# Designing an antibody Fv against a RelE/ParE family toxin

The surface this binder covers is a helix and the loop that follows it on a bacterial RelE/ParE family toxin, part of a type II toxin-antitoxin system. The patch mixes nonpolar and charged side chains with backbone groups available for hydrogen bonding. The binder is an antibody Fv, made of the variable domains of a heavy chain (HC) and a light chain (LC).

Target sequence: TGQKVFPKSLEDEVAVEINRLQYGLSPLRKTKAMNGLGQGVIEWVKNGKPAYRMVYVVGKKAVYVLHAFSKTSDGTPKSEEDTIKLRYKMLPKDF

Starting design: VH: QITLKESGPTLVKPTQTLTLTCTFSGFSGRDLYRVHSWIRQPPGKALEWLALINARDREYNNPSLKSRLTVTKDTSKNQVVLTMTNMDPVDTATYYCARSWNPITFSYWGQGTLVTVSS VL: DIQMTQSPSSLSTSVGDRVTITCRASQGVANYLAWYQQKPGKAPKLLIYEHNKLASGVASRFSGSGSGTDFTFTISSLQPEDVATYFCQQLLGTVWTFGQGTKLEIK

Computed backbone of the complex, before any changes:
């Protein structure tokens, strides 16, 4: 559930990015592979103050968003990584 | 060299169904994780994006035409097929197939095929 | 849908002249805009992507600029082979839309 309310403009931007992923295209912003959190896990990066991250995996029939959060420090906090790992395990077996 | 070519009827009567085939060459079916689109251009008018099919065989189409369009892909034949039902004279246009490349634009286009809809 | 409006609809000018064509979006499209050249009887050819990046193999006299809702395409010194219709396209929305085109002719 939403621990924080993200700005409306960020929600709109993420929706565009997810639509592009659904179309089979790359996002417009930089991404980073996060293989230690699950095979195929990718982090979408929006730098700034605050910085934002959206973590997803592209399955055969859907794009699965595992987590989204804001950052104020270096690295991904342990709690955010734990959330990503948990939700990755909850994906359908053959996603 | 990758190429795309549209084929199908050039004359269709109102109410009939149009089927156009885009045949692509220069690679095998495994290189089909790219996005293929259909675009049309009525004579003297702007291009209109109709639909795409992606590497996971998911179809997305222009909502203004949604109930009339179907796009399918046959990787064994290197083909993408557009079916458009209930043709009307306003649908007269040159129809193009195109392939999108990341970050997105239509980098590869077929030559186009003019489809005329009249009695 | 995001509407794209080009200006002018047609333009007649001389070899060597600077050509400027504008494209306006009905809502912001950030930098997600492309420009195409289309010669009679031919498919469009991509010239500029991401509003100002030159496509591979395209002559350096072509350029793009702008952001948000207002974009400009420029030919720095018109050549005879540049006679064509030019279109913009936005790539932000869920329905990809094109401008109505600008027909460029030589006097």

Binder residues carry the prefix HC or LC, and numbering runs sequentially along each chain rather than following an antibody scheme. All structures and binding effects here are computed, and only experiments could confirm them.

In the starting model, target Y23 is surrounded by HC L52, HC N54, HC Y60 and LC W96, while target L25 lies against HC V35 and LC W96. Each variant is built on the current lead, the best design so far, and compared with it.

## 1. HC L32P

The HC L32P variant's predicted affinity for the target is higher than that of the starting design. The leucine, in CDR-H1, has no consistent contact with the target, and the proline only grazes target G24. So small a contact hardly explains the gain, though proline restricts backbone rotation and may steady the loop in a useful shape. The mutation is carried forward.

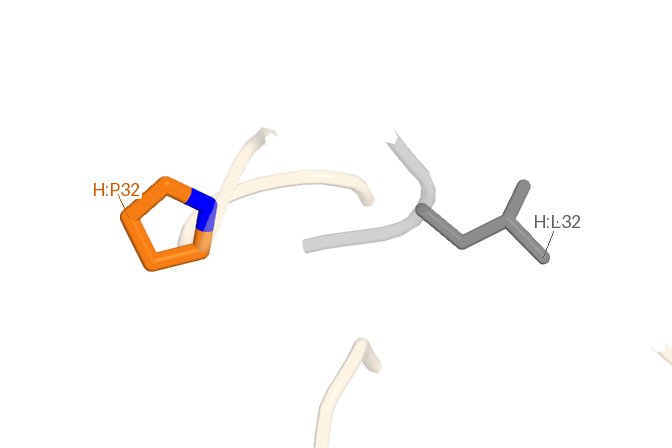
HC L32P, with the old side chain in gray and the new in orange; target residues, blue in close-ups, are too distant to be drawn here. Only one of the repeated predictions is pictured each time, with dashes for its possible hydrogen bonds; the description keeps to bonds found in a majority of the models.

## 2. LC T94L

Relative to the current lead, LC T94L is predicted to strongly disfavor complex formation. The threonine, in CDR-L3, rests against target N19, and its backbone hydrogen-bonds to target Y23. With leucine, the binder cannot be placed reliably on the target. A small, polar, beta-branched residue may suit this loop better than a larger hydrophobic one, and threonine stays.

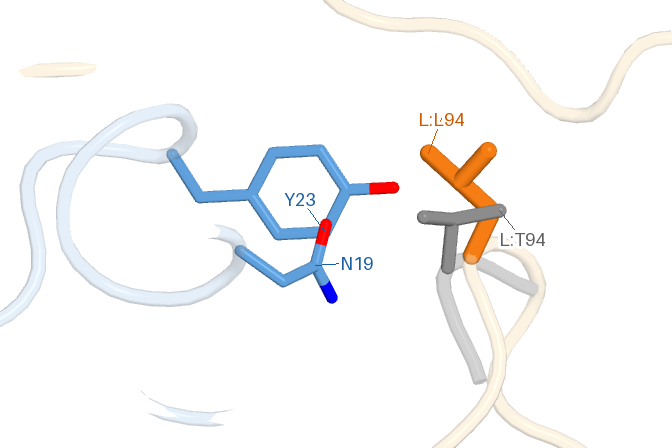
LC T94L, shown with target N19 and Y23.

## 3. LC L92P

In predicted binding, the LC L92P variant is severely impaired. In the current lead, this CDR-L3 leucine touches D12 and V16 on the target helix, whereas the proline variant finds no well-defined binding position. Proline has less reach and no backbone NH, so it may both give up the helix contact and distort the loop. It is discarded.

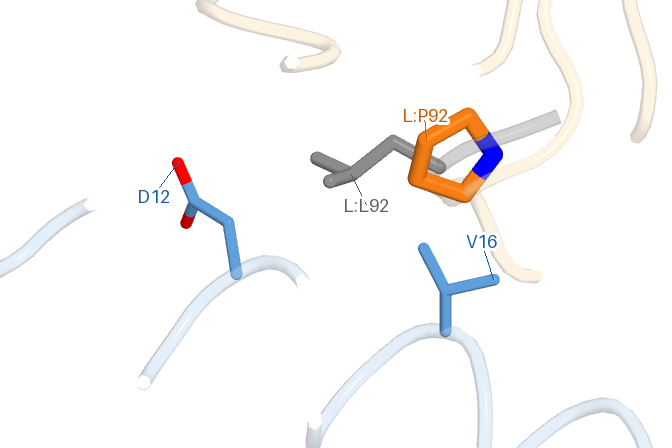
LC L92P overlaid on the earlier design's pose, with target D12 and V16.

## 4. HC E59K

Carrying HC E59K, the binder forms a modelled interaction far weaker than that of the current lead. The glutamate, in CDR-H2, makes no lasting target contact, and the lysine variant has no dependable pose, so contacts do not explain the loss. Reversing the charge might disturb the loop or its longer-range electrostatics. Glutamate is retained.

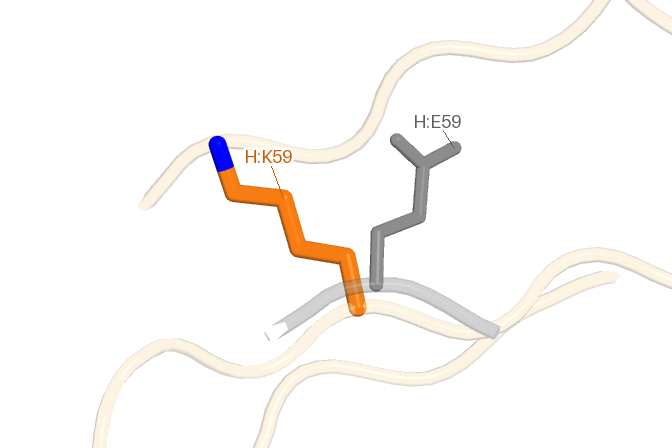
HC E59K, with no target residue near enough to be drawn.

## 5. LC A55H and LC L92Y

With LC A55H and LC L92Y together, computed affinity is higher than that of the current lead. LC position 55, in CDR-L2, has no persistent target contact as either residue. At LC position 92, tyrosine keeps the leucine's contact with target V16 but not with target D12.

Other contacts shift as well. HC N54 gains a hydrogen bond to the backbone of target Q22, HC R56 now bonds to the backbone of target L21 and Q22, and LC Y32 leaves target E13. The Fv may be settling into a position that better engages the end of the helix, but neither mutation can be credited alone. Both are carried forward.

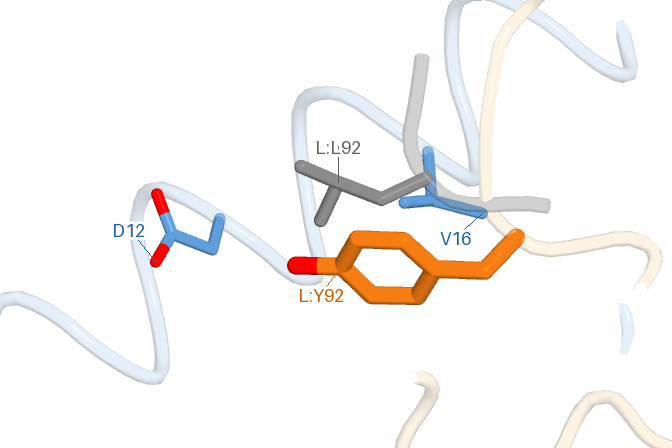
LC L92Y, shown with target D12 and V16.

## 6. LC T94L

Relative to the updated lead, LC T94L is again predicted to strongly disfavor complex formation. This time the contacts can be read. Leucine preserves the backbone hydrogen bond to target Y23 and adds contact with target N19, which threonine no longer makes in this lead. Meanwhile HC T105, in CDR-H3, loses touch with target L25. A local gain may therefore come at the cost of fit elsewhere. The lead is unchanged.

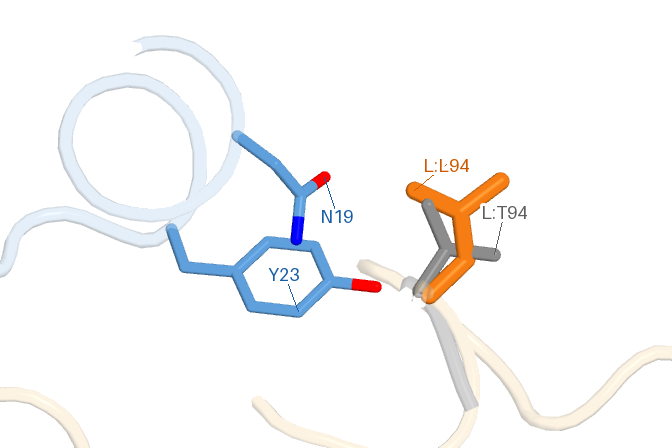
LC T94L beside target N19 and Y23.

## 7. HC Y33R

Binding-wise, the HC Y33R variant is expected to be greatly impaired. The CDR-H1 tyrosine lies against target L25 and S26, while arginine merely brushes target G24. HC N54 also loses its contact with target G24, and HC T105 its contact with target L25. A flexible, charged side chain is probably a poor substitute for a broad ring over this loop. Tyrosine is kept.

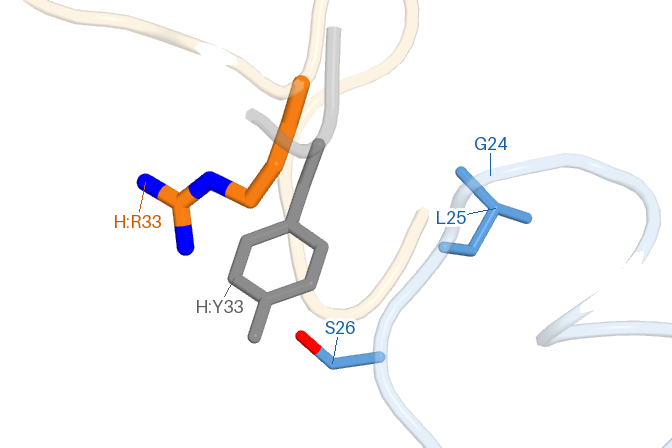
HC Y33R, shown with target G24, L25 and S26.

## 8. HC Y60S and LC W96F

Carrying HC Y60S and LC W96F, the binder is predicted to interact far more weakly than the current lead. HC Y60, in CDR-H2, contacts target Q22 and Y23 and hydrogen-bonds to the backbone of that glutamine. LC W96, in CDR-L3, spans target Y23 and L25. The variant yields no trustworthy pose. Shrinking both side chains plausibly opens up the enclosure around target Y23, although their separate effects are unknown. Neither mutation is kept.

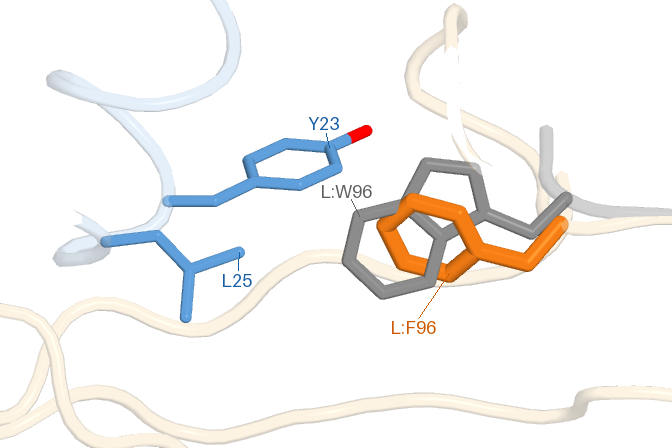
LC W96F overlaid on the earlier design's pose, with target Y23 and L25.

## 9. HC Y33P and HC L52Y

The variant with HC Y33P and HC L52Y has a much lower predicted affinity than the current lead, and its placement is uncertain. Proline removes the ring that covers target L25 and S26. In CDR-H2, tyrosine adds bulk where leucine already meets target Y23, which could cause crowding. Either mutation or both may be responsible, and both are dropped.

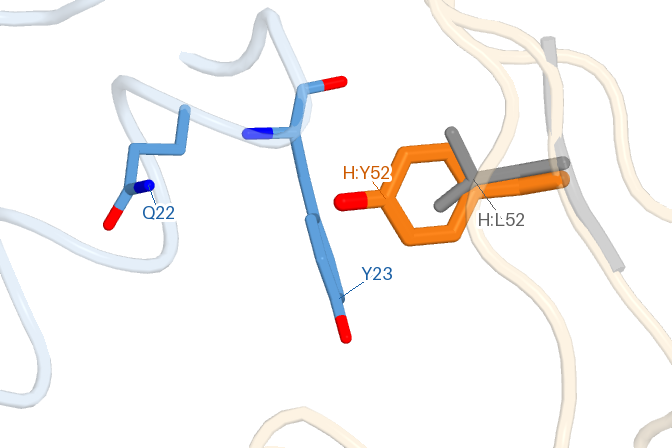
HC L52Y overlaid on the earlier design's pose, with target Q22 and Y23.

## 10. HC N54V and LC Y92I

Relative to the current lead, HC N54V with LC Y92I is computed to disfavor complex formation heavily. HC N54, in CDR-H2, hydrogen-bonds to the backbone of target Q22 and nestles against target Y23 and G24, while LC Y92 covers target V16. No reliable binding geometry emerges for the variant. Valine cannot form a side-chain hydrogen bond, and isoleucine replaces a flat ring with a branched chain, but the loss cannot be assigned to either. The lead stands.

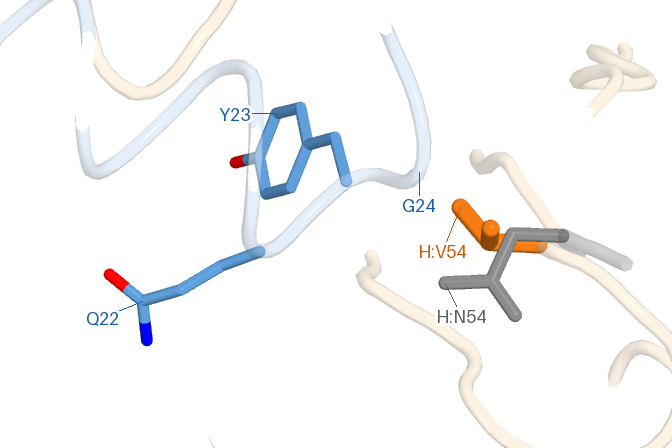
HC N54V overlaid on the earlier design's pose, with target Q22, Y23 and G24.

## 11. LC Y32S

In modelled binding, the LC Y32S variant is impaired. This CDR-L1 tyrosine reaches across target V16, R20 and L28 and hydrogen-bonds to target E17. Serine gives these up for a hydrogen bond to target R20. The new bond apparently cannot make up for a ring that bridges helix and loop while presenting its own hydroxyl. Tyrosine remains.

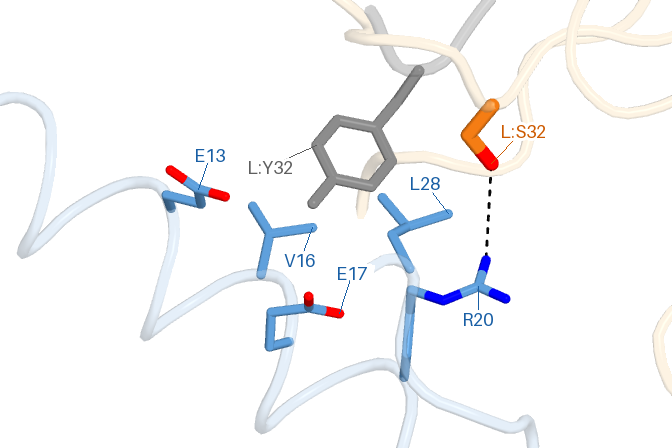
LC Y32S, shown with target E13, V16, E17, R20 and L28.

## 12. HC V35L and LC W96F

Carrying HC V35L and LC W96F, the binder forms a far weaker predicted interaction than the current lead. HC V35, in CDR-H1, meets target G24 and L25, and LC W96 meets target Y23 and L25. The variant's position on the target is unresolved. Enlarging one neighbor of target L25 while shrinking another may spoil a close fit. LC W96F has now appeared in two unfavorable pairs, which raises suspicion but does not isolate its effect. The pair is set aside.

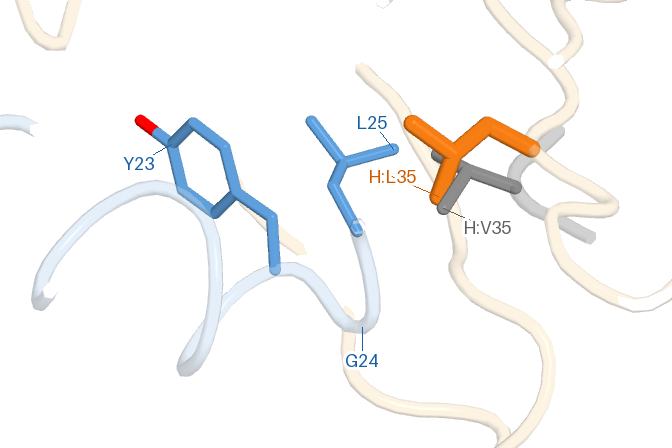
HC V35L, shown with target Y23, G24 and L25.

## 13. HC N54Q

The HC N54Q variant's computed affinity is far lower than that of the current lead. Asparagine bonds to the backbone of target Q22 and sits against target Y23 and G24, but with glutamine no convincing complex is modelled. Both residues carry an amide and differ by just one methylene, so side-chain length and geometry seem to matter here. Asparagine is retained.

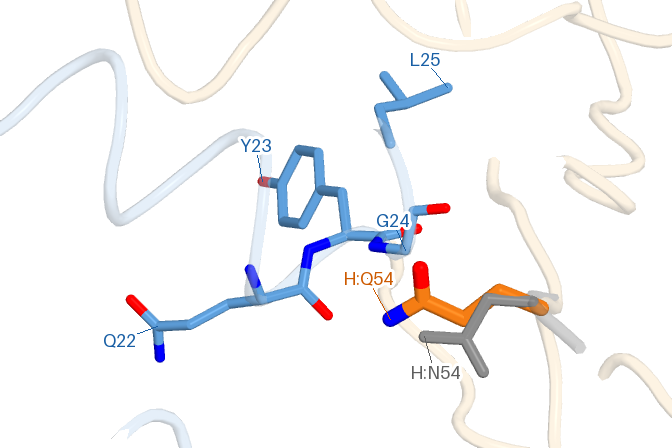
HC N54Q overlaid on the earlier design's pose, with target Q22, Y23, G24 and L25.

## 14. LC T94W

Relative to the current lead, LC T94W is expected to disfavor complex formation sharply. Threonine's backbone hydrogen-bonds to target Y23, whereas the tryptophan variant cannot be positioned with confidence. Together with the leucine results, this suggests that large hydrophobic residues fit poorly here, even though the lead's contact runs through the backbone. The mutation is discarded.

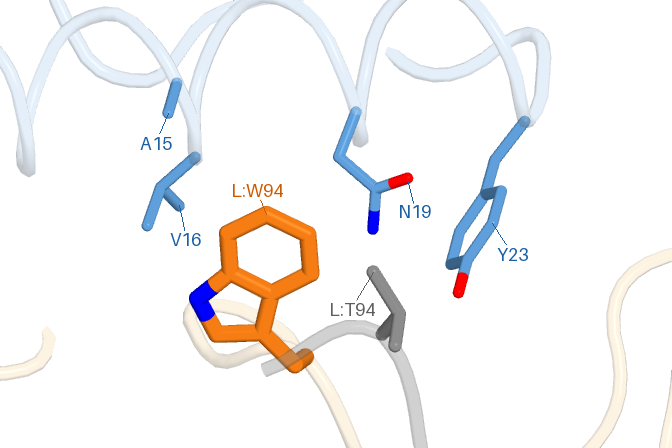
LC T94W, shown with target A15, V16, N19 and Y23.

## 15. LC A30L

In predicted binding, the LC A30L variant is improved. The CDR-L1 alanine has no stable target contact, while leucine reaches target E13. Although glutamate ends in a charge, its methylene groups offer nonpolar surface, and leucine probably uses them to extend the edge of the interface. The mutation is kept.

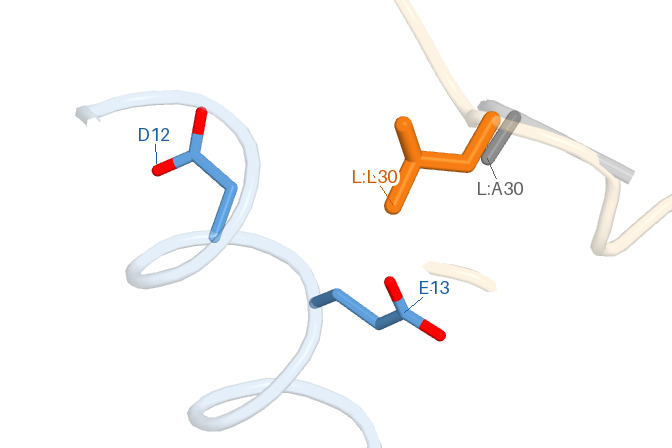
LC A30L, shown with target D12 and E13.

## The final design and what the target wants

The best design overall is variant 15, which combines HC L32P, LC A30L, LC A55H and LC L92Y. It is predicted to bind far better than the starting design, with moderate confidence in the modelled interface.

Final design: VH: QITLKESGPTLVKPTQTLTLTCTFSGFSGRDPYRVHSWIRQPPGKALEWLALINARDREYNNPSLKSRLTVTKDTSKNQVVLTMTNMDPVDTATYYCARSWNPITFSYWGQGTLVTVSS VL: DIQMTQSPSSLSTSVGDRVTITCRASQGVLNYLAWYQQKPGKAPKLLIYEHNKLHSGVASRFSGSGSGTDFTFTISSLQPEDVATYFCQQLYGTVWTFGQGTKLEIK

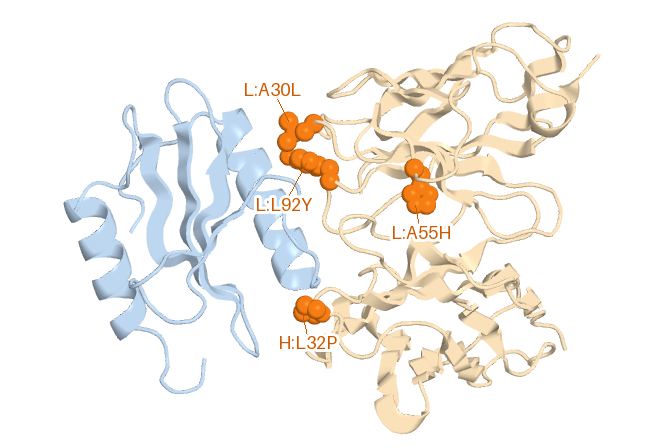
The whole final complex, with the target in pale blue, the binder in pale orange and side chains that differ from the start as orange spheres.

The predictions favor a snug aromatic and aliphatic enclosure for target Y23, G24 and L25, built from HC Y33, HC V35, HC L52, HC Y60 and LC W96, with help from HC T105. Around it, they favor well-placed polar groups. The short amide of HC N54 joins HC R56 and HC Y60 in bonding to backbone at the end of the target helix. HC N102 bonds to target S26, and the backbones of HC P103 and LC T94 bond to target R20 and Y23, respectively.

Along the helix, the predictions favor tyrosine at LC 32 and a leucine at LC 30 that reaches target E13. Tyrosine at LC 92, against target V16, is favored in combination with LC H55. Proline is preferred to leucine at HC 32, perhaps for loop shape.

The predictions argue against large hydrophobic residues at LC 94, proline at LC 92, serine at LC 32, arginine at HC 33, a longer amide at HC 54 and charge reversal at HC 59. They also discourage resizing the enclosure around target Y23 and L25, although that evidence comes mostly from paired mutations.